The target was the DUF7253 domain-containing protein.

Target sequence: MARFYGIVGFGNTVEVRPGVMEDVIVEKPYYGDVLRPARSFEQGEKVISDVTASNRISVVADDYANENVFAIRFVEWKGVLWSVSNVEEQRPRLIFRLGEVYNGPRAPAPDSGDE

Starting binder sequence: QRRELRALARLAREVMRLYPGSPAADRAAFIYRFVARALRRGSRIPRRAIRKARRYLRALIRRRRNQ

Backbone model:
Amino acid sequence: MARFYGIVGFGNTVEVRPGVMEDVIVEKPYYGDVLRPARSFEQGEKVISDVTASNRISVVADDYANENVFAIRFVEWKGVLWSVSNVEEQRPRLIFRLGEVYNGPRAPAPDSGDE
Amino acid sequence: QRRELRALARLAREVMRLYPGSPAADRAAFIYRFVARALRRGSRIPRRAIRKARRYLRALIRRRRNQ
Repeated sequence: MARFYGIVGFGNTVEVRPGVMEDVIVEKPYYGDVLRPARSFEQGEKVISDVTASNRISVVADDYANENVFAIRFVEWKGVLWSVSNVEEQRPRLIFRLGEVYNGPRAPAPDSGDE
Repeated sequence: QRRELRALARLAREVMRLYPGSPAADRAAFIYRFVARALRRGSRIPRRAIRKARRYLRALIRRRRNQ
């Protein structure tokens, strides 16, 4: 099981000007693991790591992630932003199913000065 | 909370119907699946998450009705 550490993007649709709606993105880092689909119901078995066909990411959720679960837009993995097509809750984890490459907005740059 | 989740799922289905093949429908489908799973498992969803999703889905329905 590969360790995961990456950015998760959350979006809210807000009115930034009269009549102009935008998605405001908040980005936060999360720790977790890269998962493979289980082929059996027994969790202790390490049977199918080689046959995983999907990209699923498990993160240790904080209150923000749990309260904003429906706002999740993307997960950064392997230098790429992936849209999230499905989320499952398995406390204390949220499990993201990655979809297509995400081409939407990013969080505004803060005072970091990196760009 | 079960009644709230059923109501949220209905809103999500309505958005999927009103915006077929769109990103809004995809997000509504995601909300629907998450809620349906919570109902099957008897899992709780945080109240703030429910409120935010409801507001989002209602806004989309209202927007469609104004077109």

All structures and binding outcomes described here were predicted, and no affinity was measured.

The first candidate carried I45->L, in a binder loop where the isoleucine packed against target F70. It ranked lower than the starting design, which remained the template. The leucine also lay against F70, so the contacts did not explain the loss.

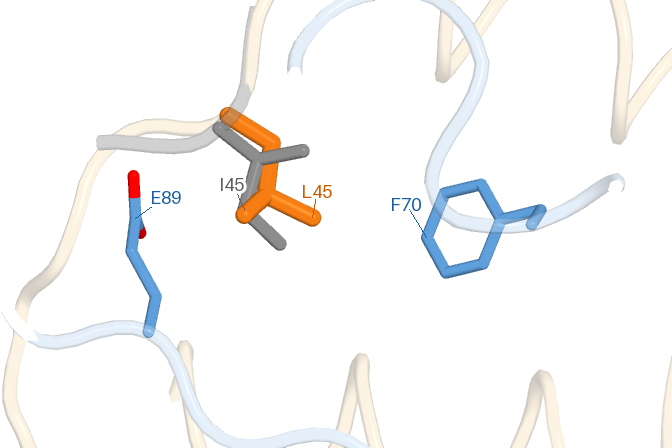
I45->L near target F70 and E89, with the old side chain in gray, the new one in orange and target residues in blue. Dashes in these pictures mark polar contacts in a single prediction; the description keeps to bonds found in a majority of the models.

F34->I replaced a phenylalanine in binder helix 2 that touched target V69, F70 and V87. Computed binding went up, and this candidate became the template. The isoleucine kept F70 and V87 but lost V69, while binder L8 reached F70 and binder F30 gained target V84 and S85. A smaller hydrophobic side chain may have let its neighbors settle closer to the target.

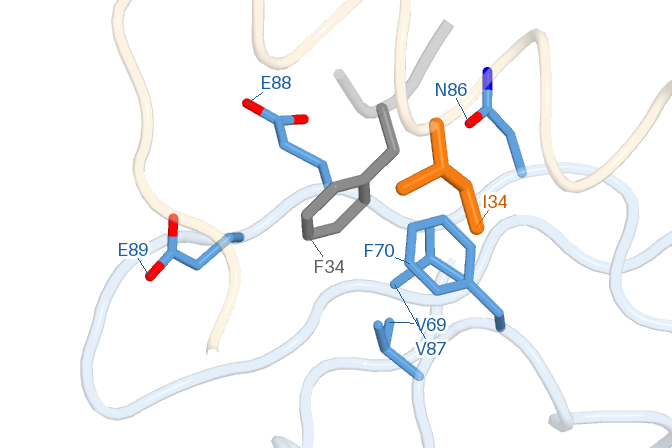
F34->I with target V69, F70 and the stretch from N86 to E89.

In helix 3, A59->M lengthened a side chain that had only grazed target M21. The change was predicted to be beneficial and was carried forward. The methionine packed against M21, although binder F30 lost its contact with target N86. The longer nonpolar chain probably bridged a gap that alanine could not.

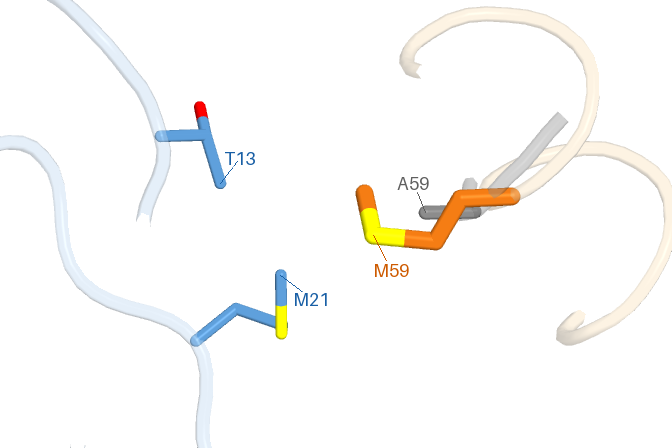
A59->M with target T13 and M21.

A38->T altered a helix 2 residue with no consistent target contact. It was predicted to be neutral and was not adopted. The threonine likewise formed no lasting contact, which probably left its hydroxyl group with little influence on the interface.

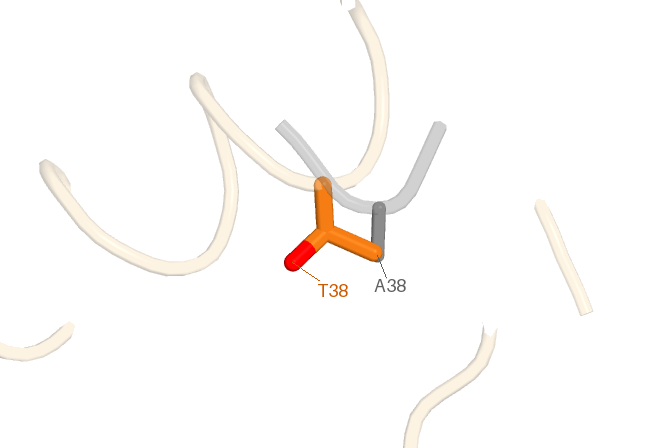
A38->T, with no target residue near enough to be drawn.

R44->E reversed the charge of a loop residue in marginal contact with target E89. The candidate ranked about level with the template, which was retained. The glutamate also only brushed E89, suggesting that the side chains interacted too little in this pose for charge to matter.

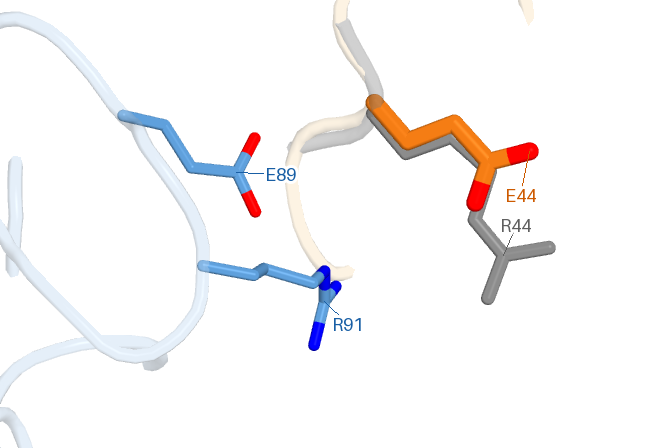
R44->E with target E89 and R91.

F30->N put a small polar residue in helix 2, where the phenylalanine had rested on target F70, V84, S85 and V87. Computed binding went down sharply, and the change was discarded. The asparagine formed a hydrogen bond to the backbone of target I72 but kept none of the packing. That bond apparently could not replace a ring spanning the largely nonpolar surface between the target's helix and strand.

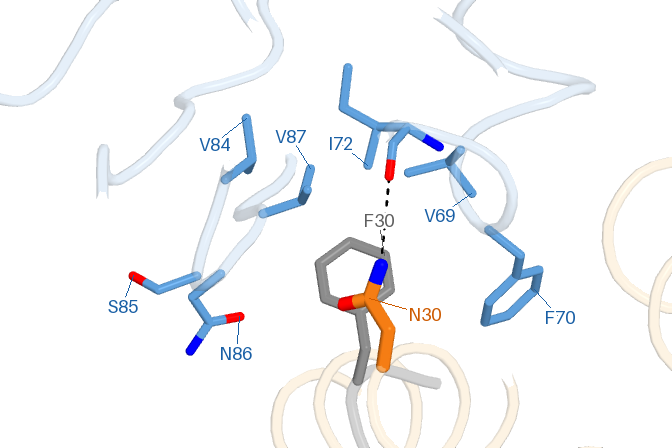
F30->N with target V69, F70, I72 and the stretch from V84 to V87.

The next candidate, I31->Y, changed the adjacent binder residue, which lay against target F70. Its predicted effect was neutral, and the template stood. The tyrosine still packed on F70, so the position seemed to have room for a ring without profiting from it.

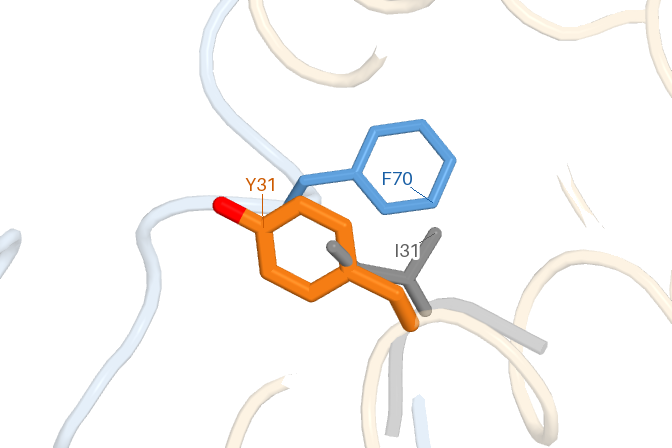
I31->Y with target F70.

S43->N replaced a loop serine that made slight contact with target E89. The ranking hardly moved, and serine was kept. The asparagine skimmed both E88 and E89 of the target, probably too loosely to add a useful polar interaction.

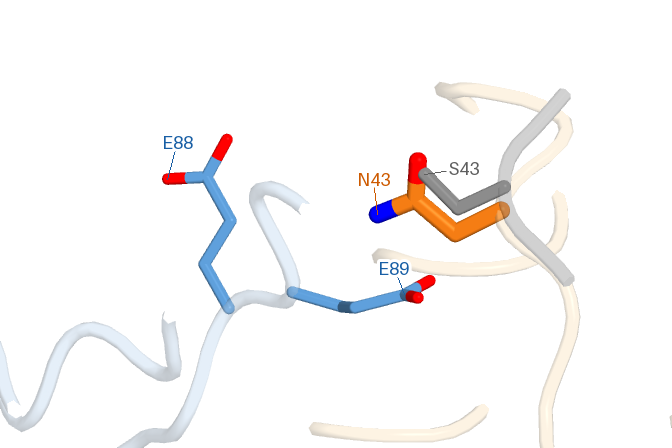
S43->N with target E88 and E89.

I31->V shortened the helix 2 isoleucine that touched target F70. Computed binding was essentially unchanged, and the change was not taken up. Valine preserved the contact. Together with the tyrosine result, this suggested that side chains of quite different sizes could meet F70 from this position.

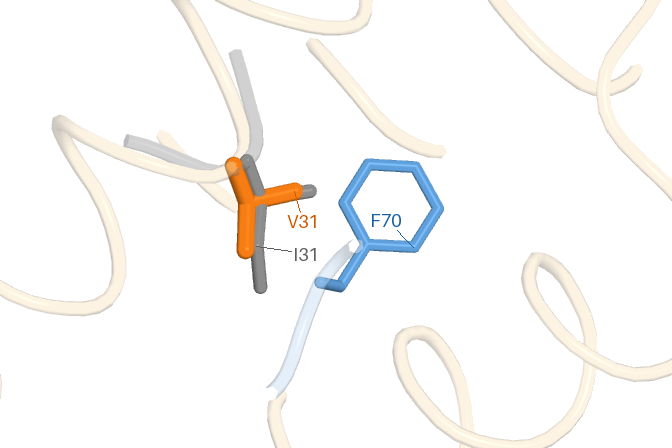
I31->V with target F70.

In helix 1, L8->M exchanged another residue that packed on target F70. This was predicted to be neutral, so leucine stayed. The methionine held the F70 contact. Binder R37 gained target N86, binder S43 gained E88, and binder R44 formed a backbone hydrogen bond with E89. Meanwhile, binder R27 lost its packing on target R73, and binder F30 lost V84 and S85. These gains and losses may have offset each other.

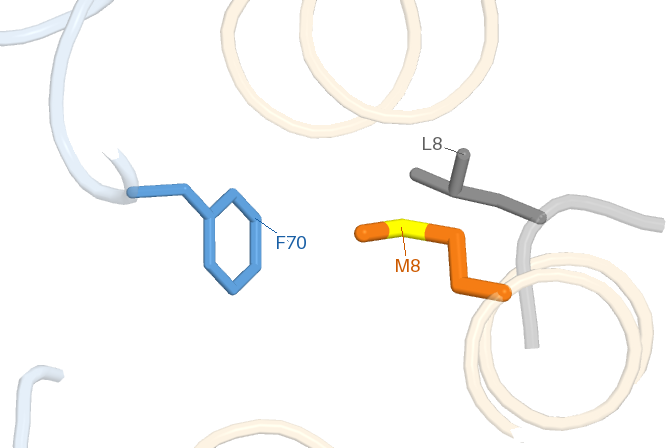
L8->M with target F70.

A49->W introduced a large ring in helix 3, where alanine sat against target E67 and F70. The change was computed to be strongly unfavorable and was rejected. The complex could not be modelled reliably, so no new contacts could be assigned. The likely cause was a lack of space where the binder helix met the target helix.

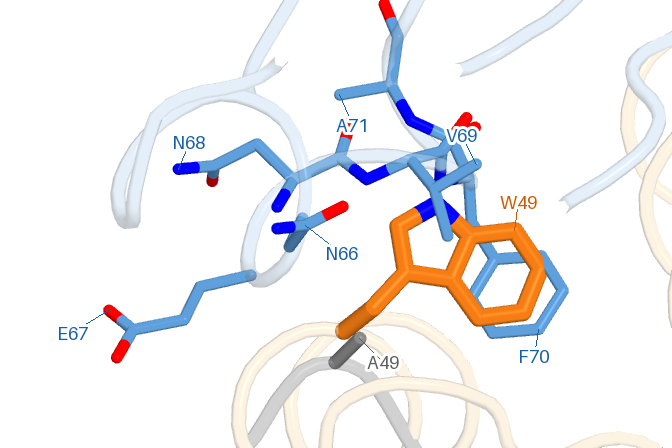
A49->W laid onto the template's pose, with target residues N66 to A71.

A49->P substituted proline for the same alanine, between target E67 and F70. The candidate ranked lower and was set aside. The proline kept both contacts and added target V69, and binder R63 formed a salt bridge with target E15. The added contacts did not account for the decline, but proline's ring may have crowded the site or strained the helix backbone.

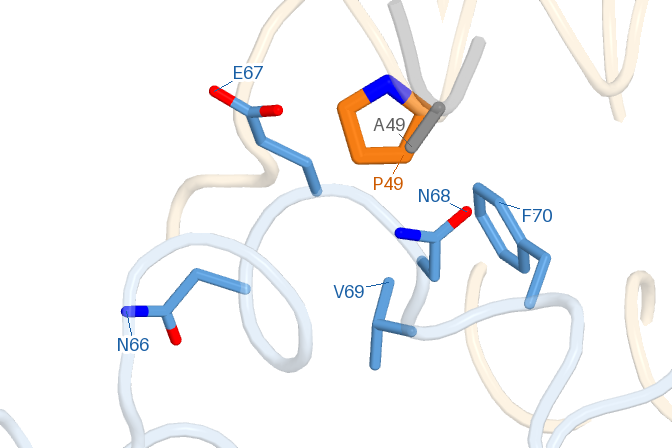
A49->P with target residues N66 to F70.

R37->K changed a helix 2 arginine that packed on target E88 and formed a salt bridge with it. Computed binding held steady, and the template was left as it was. Lysine reproduced both interactions, so either long, positively charged side chain appeared adequate.

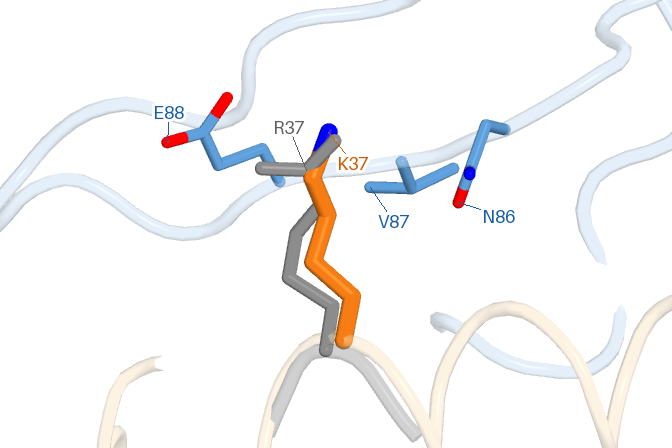
R37->K with target N86, V87 and E88.

With A49->H, an imidazole ring replaced the methyl group facing target E67 and F70. This was predicted to be highly deleterious, and alanine was retained. As with tryptophan, no dependable binding pose emerged, consistent with a site too tight for an aromatic side chain.

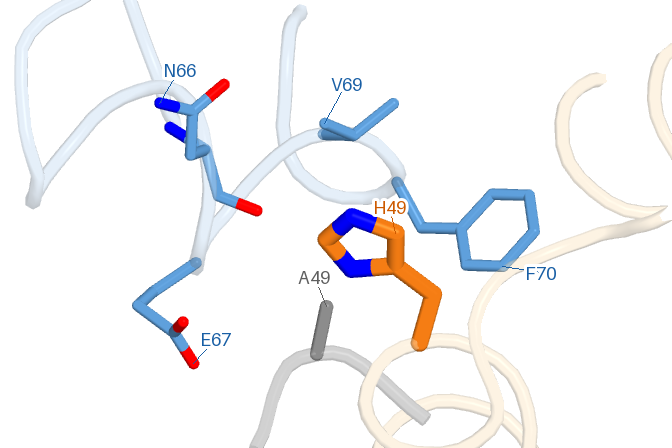
A49->H with target N66, E67, V69 and F70.

I50->M altered a helix 3 residue at the edge of contact with target F70. It ranked about the same as the template and was not kept. The methionine did pack on F70, but further cover for this already well-surrounded ring may have been worth little.

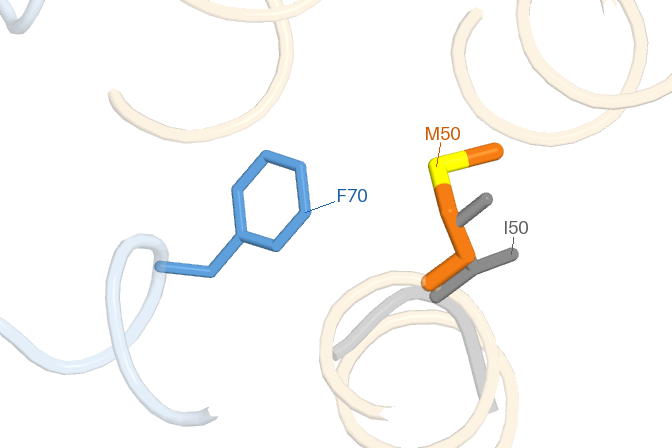
I50->M with target F70.

V35->G removed a helix 2 side chain that rested on target F70. The change was computed to be neutral, and valine remained. The glycine scarcely reached F70, which suggested that the other binder residues around the ring were sufficient.

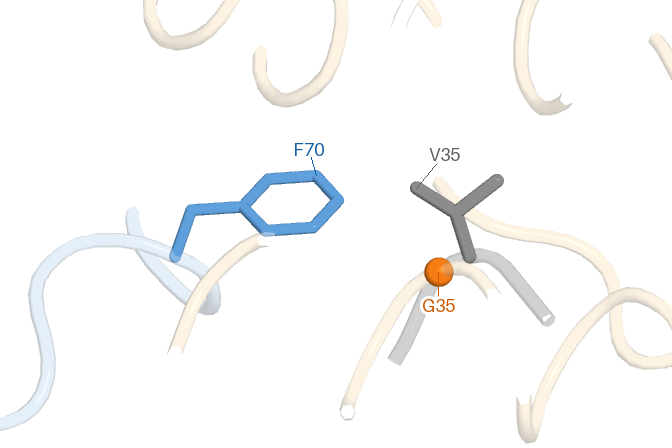
V35->G with target F70.

A49->T placed a branched, polar side chain at the alanine that touched target E67 and F70. Computed binding fell steeply, and the candidate was dropped. The threonine kept both contacts and made hydrogen bonds to the backbone of target N66 and E67, while binder P46 lost its packing on N66. Every replacement tried here was larger than alanine and ranked lower, so close approach of the helices probably mattered more than added bonds.

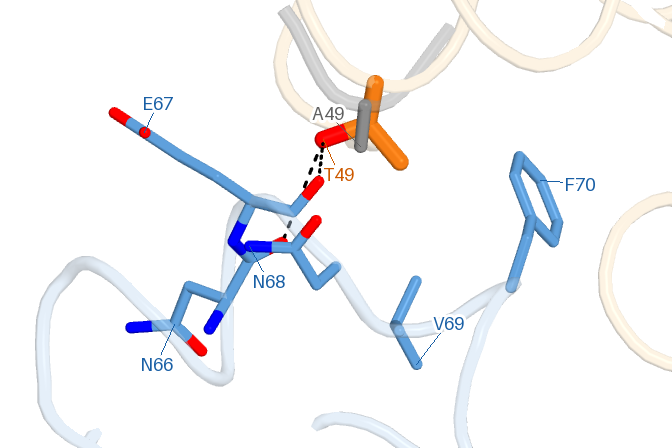
A49->T with target residues N66 to F70.

I45->L was tried again, now in the template containing F34->I and A59->M, where the loop isoleucine still lay against target F70. This candidate ranked higher and became the template. The leucine packed on F70, binder R27 gained target A71, and binder I34 and R37 gained target N86. Binder R27 lost its packing on target R73, and binder F30 lost V84 and S85. The opposite outcomes of the same change suggested a dependence on background. The smaller residue at binder position 34 may have accommodated leucine, but its role was not separated from that of M59.

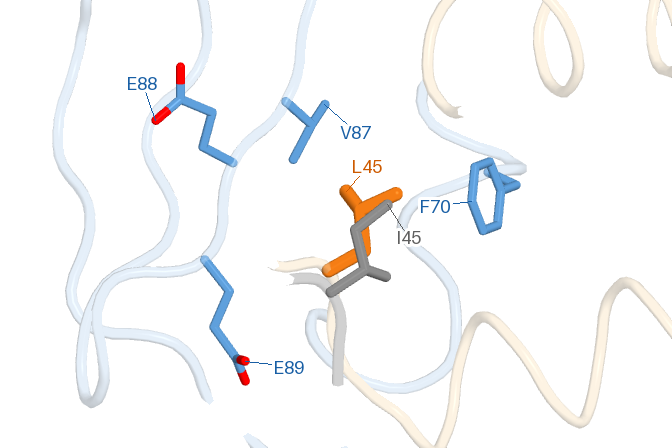
I45->L with the old binder laid onto the new pose, beside target F70, V87, E88 and E89.

Y56->F removed the hydroxyl from a helix 3 tyrosine that had no persistent target contact. The predicted effect was neutral, and the template was unchanged. The phenylalanine packed against target T13, a contact that was apparently too peripheral to affect the ranking.

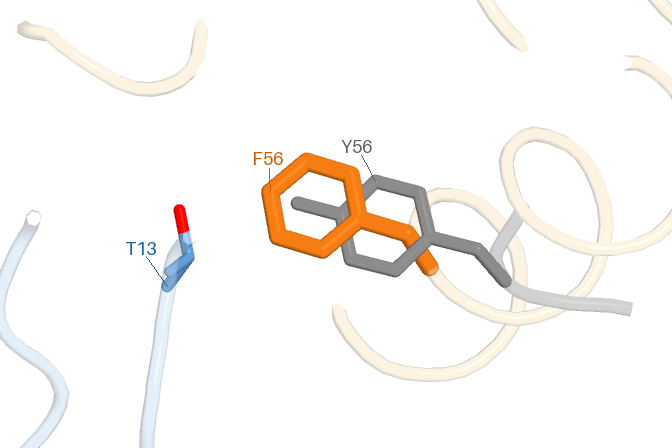
Y56->F with target T13.

The best design combined F34->I, A59->M and I45->L. It ranked far higher than the starting design, and its interface was predicted with confidence.

Final binder sequence: QRRELRALARLAREVMRLYPGSPAADRAAFIYRIVARALRRGSRLPRRAIRKARRYLRMLIRRRRNQ

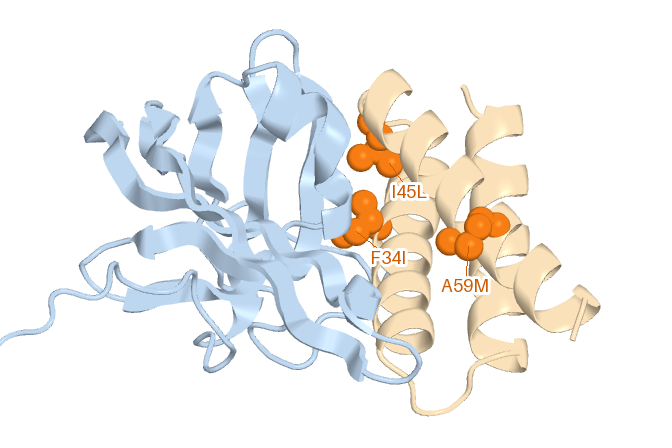
The final complex, with the target in pale blue, the binder in pale orange and side chains that differ from the start as orange spheres.

Overall, the predictions favored a hydrophobic cradle around target F70, formed in the final model by binder L8, F30, I31, I34, V35, L45, A49 and A53. Within it, they favored a large nonpolar ring at position 30, alanine at 49 and isoleucine over phenylalanine at 34. Leucine at 45 was preferred only once I34 and M59 were present. Methionine was favored over alanine at 59, although its contact with target M21 was not evident in the final model. Binder positions 8, 31, 35 and 50 tolerated the changes tried.

Around this core, binder R44, R48 and R63 formed modelled salt bridges with target E89, D63/E67 and E15, respectively. None of these was shown to be necessary, and reversing the charge at 44 was neutral in an earlier template. The changes most clearly disfavored in the predictions were a small polar residue at binder position 30 and anything bulkier than alanine at 49, even when the substitution added hydrogen bonds.